User: How can a nanobody grip a site that mixes exposed backbone, small hydrophobic patches and acidic side chains? The target is a nucleotidyltransferase domain-containing protein from Bacillaceae.

Target: MNHVDQIIQSISSLNFVCTVDIVGSHSNDTNDKYSDVDLVVHVLDEPADKALLRISYFLCEKYSPLWYDYANSLMPNKFLVSMYFENTTPFKFIDIGIINNEAQFYNKDDFKNDKWIHLMKLWVMNFKYYVRKSERFESSFNNMMASAGINDFKNHADGFKKLLNVLSTKESINKKNLWLLYNEYQIHKHLY

Starting nanobody: QLQLVESGGGLVQAGGSMRLSCAASGFTSISAWGWHRQAPGKQRELVAKINSYYIYYDDSVKGRFTISRDNTKNTVYLQMNSLKVEDTAVYYCAAVIVRGDSSNRYWGQGTQVTVSS

Advisor: It has to cover the nonpolar surface while compensating polar groups for the water they lose. All structures and binding changes here come from computation, not from experiment. Numbering runs sequentially along each chain rather than by an antibody scheme, and each step is compared with the parent, the best design so far.

User: The binder's Y56, in CDR2, rests against target N15. What does Y56I do?

Advisor: The modelled interface deteriorates, and no reliable pose emerges. A flat ring may cover the asparagine's amide better than a branched side chain.

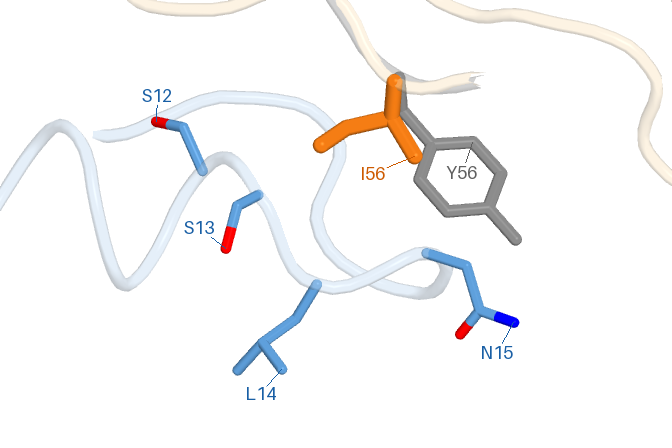
Y56I overlaid on the parent's pose near target N15, with the old side chain gray, the new one orange and target residues blue. In every panel, a dashed line is a polar contact in that particular model; some don't hold up in repeat predictions, and the text doesn't count them.

User: Binder Y54 lies along the target helix at Q9, S12 and S13. How does Y54R fare?

Advisor: This edit makes the modelled interface deteriorate. The placement is uncertain, but those neutral helix residues offer no obvious partner for a positive charge.

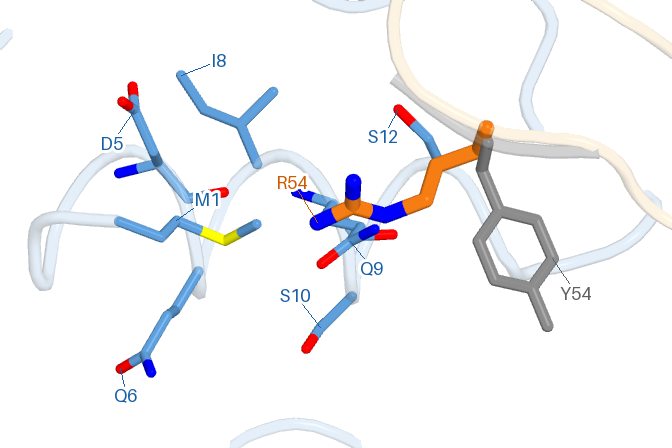
Y54R overlaid on the parent's pose near target Q9 and S12.

User: What about Y53S, where the binder's ring touches target I8?

Advisor: The modelled interface deteriorates, leaving no dependable pose. Serine is probably too short to reach that hydrophobic spot.

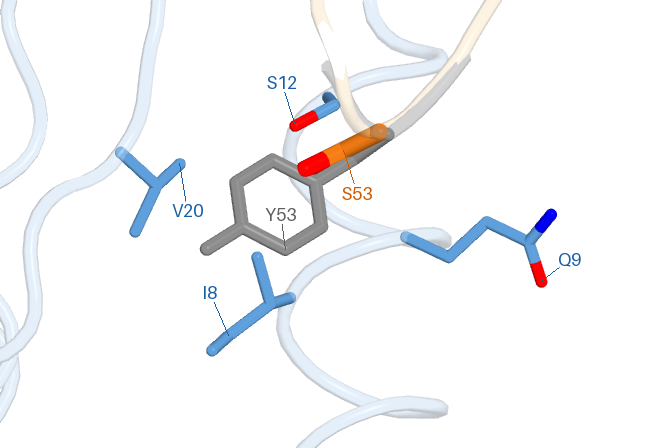
Y53S overlaid on the parent's pose near target I8, S12 and V20.

User: In CDR1, binder A32 only grazes target C18. What happens with A32M?

Advisor: The modelled interface probably deteriorates. Methionine may not have room, though its contacts cannot be assigned with confidence.

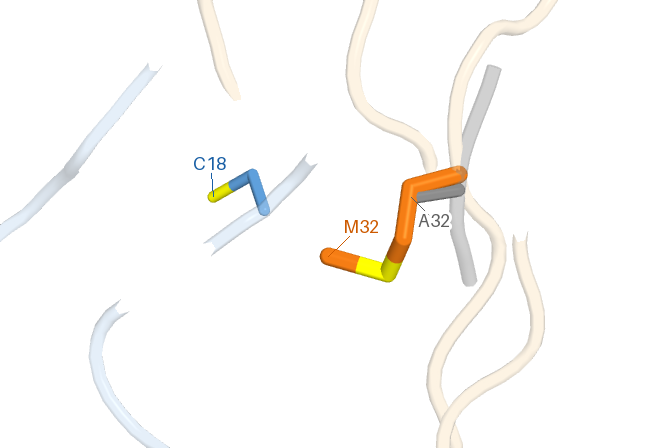
A32M beside target C18.

User: Binder N51 hydrogen-bonds to the backbone of target C18. And N51T?

Advisor: With threonine, the modelled interface deteriorates and the pose is unresolved. Its hydroxyl can form hydrogen bonds, but likely lacks the amide's reach.

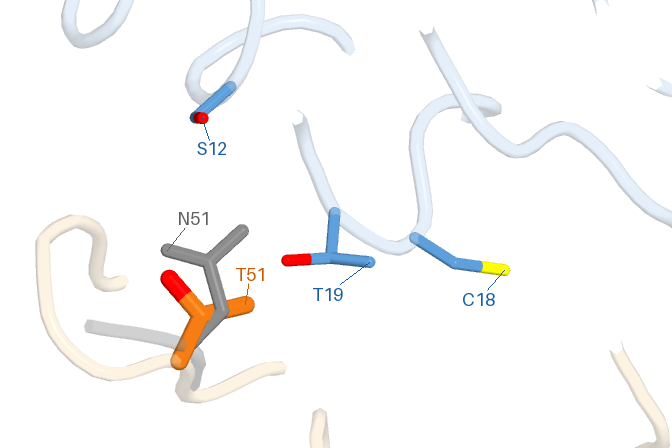
N51T overlaid on the parent's pose near target S12 and C18.

User: Back at the binder ring on target I8, what does Y53I give?

Advisor: The modelled interface deteriorates, with no trustworthy placement. Hydrophobicity alone seems insufficient, so tyrosine's length and broad face may matter.

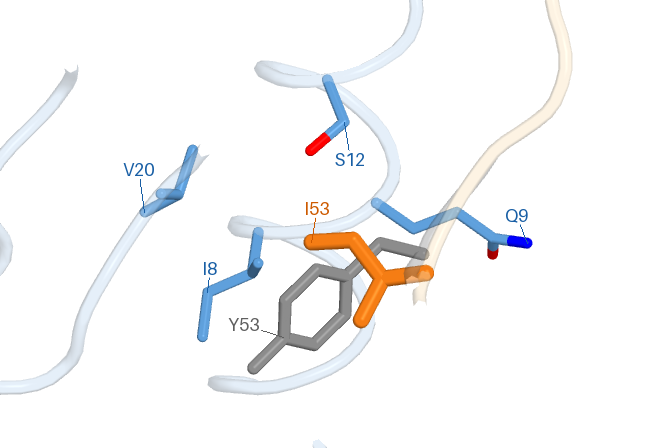
Y53I overlaid on the parent's pose near target I8 and V20.

User: In CDR3, binder V96 contacts target C18 and L44. What follows from V96I?

Advisor: The modelled interface holds about steady. Isoleucine touches target C18 but no longer L44, and the extra carbon apparently adds little. The starting design remains the parent.

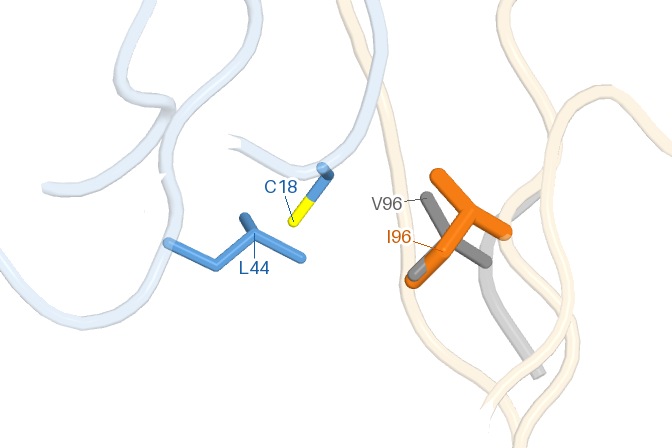
V96I beside target C18 and L44.

User: How about A32D, at the binder alanine that skims target C18?

Advisor: Here the modelled interface deteriorates, without a settled pose. Burying an unpaired charge could be costly, and together with the methionine result, this suggests a preference for something small and neutral.

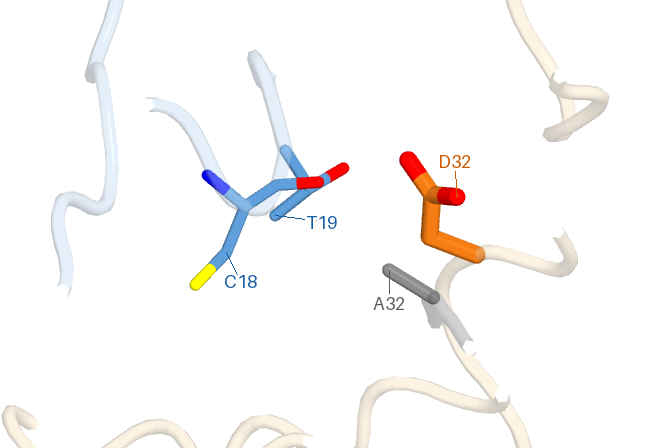
A32D beside target C18 and T19.

User: Its neighbour, binder S31, makes only glancing contact with target T19. What does S31R do?

Advisor: The modelled interface improves greatly. Arginine lies against target T19 and forms a salt bridge with D21, while binder D101 gains contact with target I99. The long side chain plausibly both covers the strand and delivers a charge that serine lacks. S31R is carried forward.

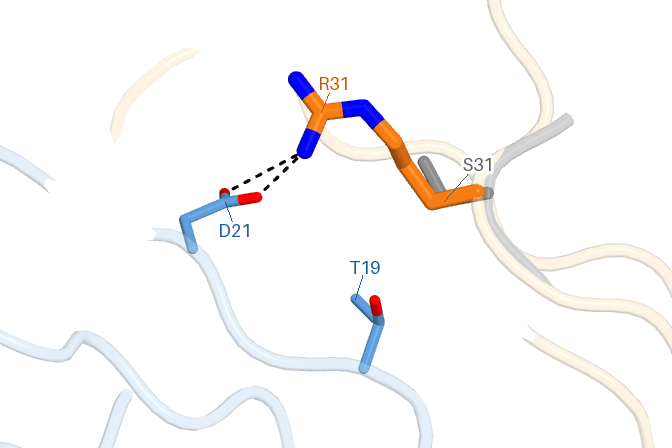
S31R beside target T19 and D21.

User: In this parent, binder S103 touches target H42 and makes a backbone hydrogen bond to target N101. What about S103E?

Advisor: The modelled interface deteriorates sharply, and the pose is uncertain. Glutamate may crowd the site or bring its charge too near target D45.

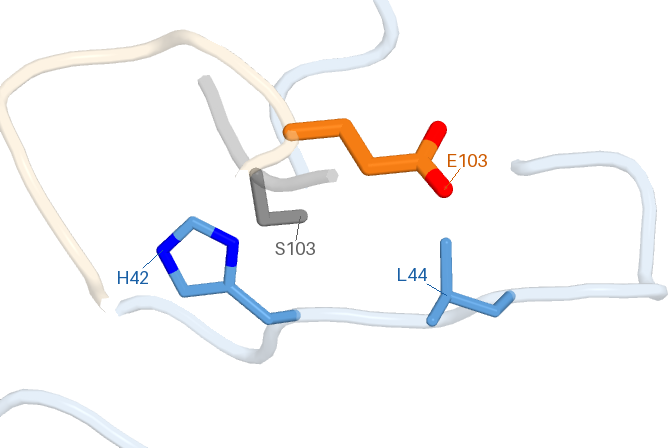
S103E beside target H42 and L44.

User: And Y53N, replacing the binder tyrosine by target I8?

Advisor: That step makes the modelled interface deteriorate greatly, with no credible pose. Serine, isoleucine and asparagine all fall short, which points to a need for the aromatic ring.

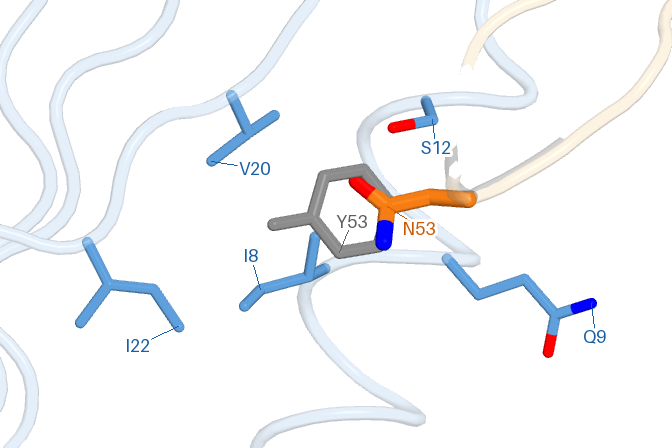
Y53N overlaid on the parent's pose near target I8, S12 and V20.

User: Binder R105 leans on target L44 and forms a salt bridge with D45. How does R105M fare?

Advisor: The modelled interface deteriorates severely. No firm pose is available, but methionine keeps a long nonpolar chain without the charge, so losing the salt bridge is the likely cause.

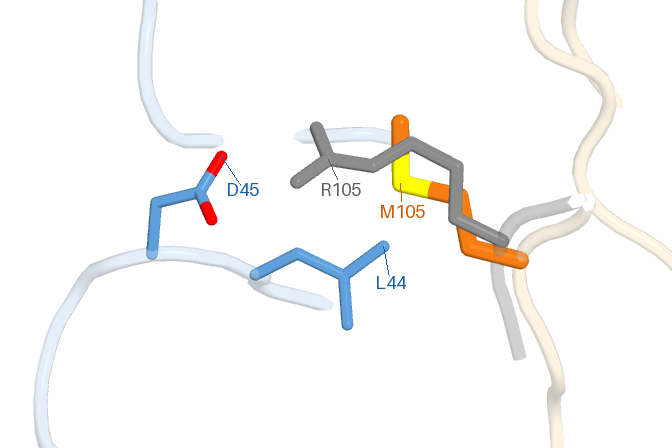
R105M overlaid on the parent's pose near target L44 and D45.

User: What does N51V do, at the binder amide bonded to target C18's backbone?

Advisor: The modelled interface deteriorates by a wide margin, and the placement is unclear. Valine's side chain cannot hydrogen-bond, presumably leaving that backbone without a partner.

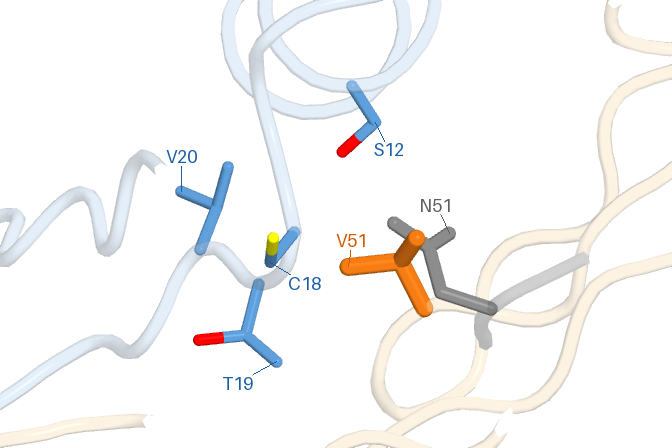
N51V beside target S12, C18 and T19.

User: Binder R31 covers target T19 and pairs with D21. What happens with R31H?

Advisor: With histidine, the modelled interface deteriorates steeply and yields no reliable pose. Shorter and mostly neutral, it probably cannot sustain the salt bridge.

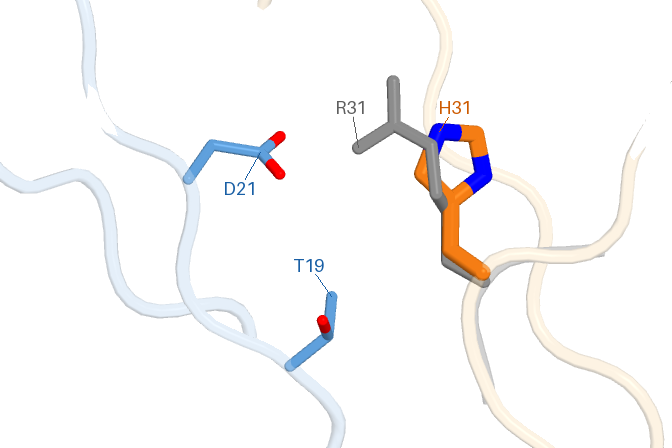
R31H beside target T19 and D21.

User: What about S103L, at the binder serine that meets target H42 and N101?

Advisor: The modelled interface deteriorates greatly, with the contacts unresolved. Since uncharged leucine suffers as glutamate does, bulk may be their shared problem.

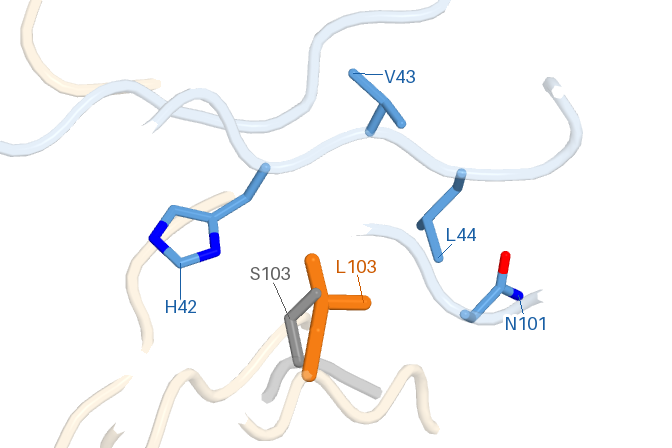
S103L beside target H42, L44 and N101.

User: And S103P, at that same serine by target H42 and N101?

Advisor: The modelled interface improves. Proline sits against target H42 and L44. The backbone hydrogen bond goes, but binder S102 now bonds to target N101, and binder R31 to target T19. A compact ring may fit where longer side chains cannot, and may also stiffen the loop. S103P joins S31R in the parent.

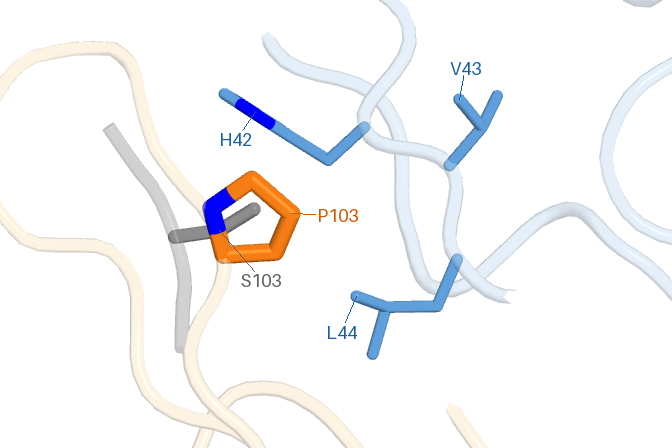
S103P beside target H42, V43 and L44.

User: Binder Y54 now contacts target S12 and S13. What does Y54A do?

Advisor: With alanine, the modelled interface improves, and the edit is kept. A54 still touches both serines, and binder Y53 gains contact with target S12. Binder K49 gains a hydrogen bond to target S12's backbone while losing its backbone bond and packing with N15, and binder R31 loses its hydrogen bond to target T19. Unlike bulky arginine, tried in an earlier parent, alanine may let CDR2 settle against the helix, though these mixed changes do not fully explain the gain.

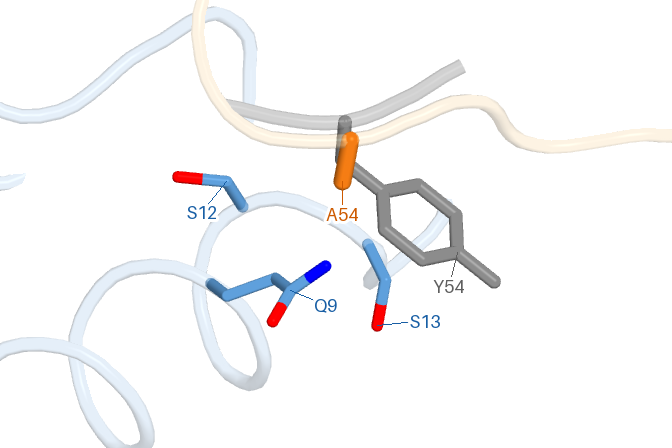
Y54A beside target Q9, S12 and S13.

User: Which design comes out best overall?

Advisor: The one carrying S31R, Y54A and S103P, whose interface is confidently modelled and greatly improved over the start.

Final nanobody: QLQLVESGGGLVQAGGSMRLSCAASGFTSIRAWGWHRQAPGKQRELVAKINSYAIYYDDSVKGRFTISRDNTKNTVYLQMNSLKVEDTAVYYCAAVIVRGDSPNRYWGQGTQVTVSS

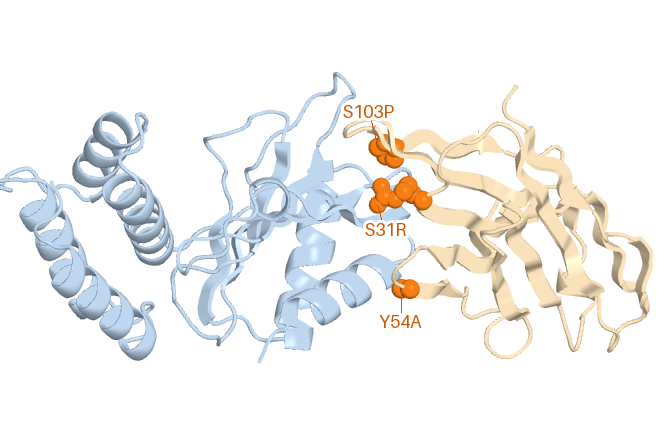
The final complex, with the target pale blue, the binder pale orange and the side chains from S31R, Y54A and S103P as orange spheres.

User: So what does this target want from a binder?

Advisor: The predictions favor arginines at binder positions 31 and 105, pairing with target D21 and D45 while covering T19 and L44. In CDR2, they favor an amide at 51 for the target's backbone, an aromatic ring at 53 over target I8, S12 and V20, and another at 56 against target N15. Binder K49 also bonds to the target's backbone, although no edit tests it.

Compact side chains are favored elsewhere on the binder: alanine at 32 and 54, and proline at 103 against target H42 and L44. Position 96 accepts valine or isoleucine. The predictions argue against removing either salt bridge, replacing the amide at 51 or the rings at 53 and 56, and introducing aspartate at 32, arginine at 54 or longer side chains at 103.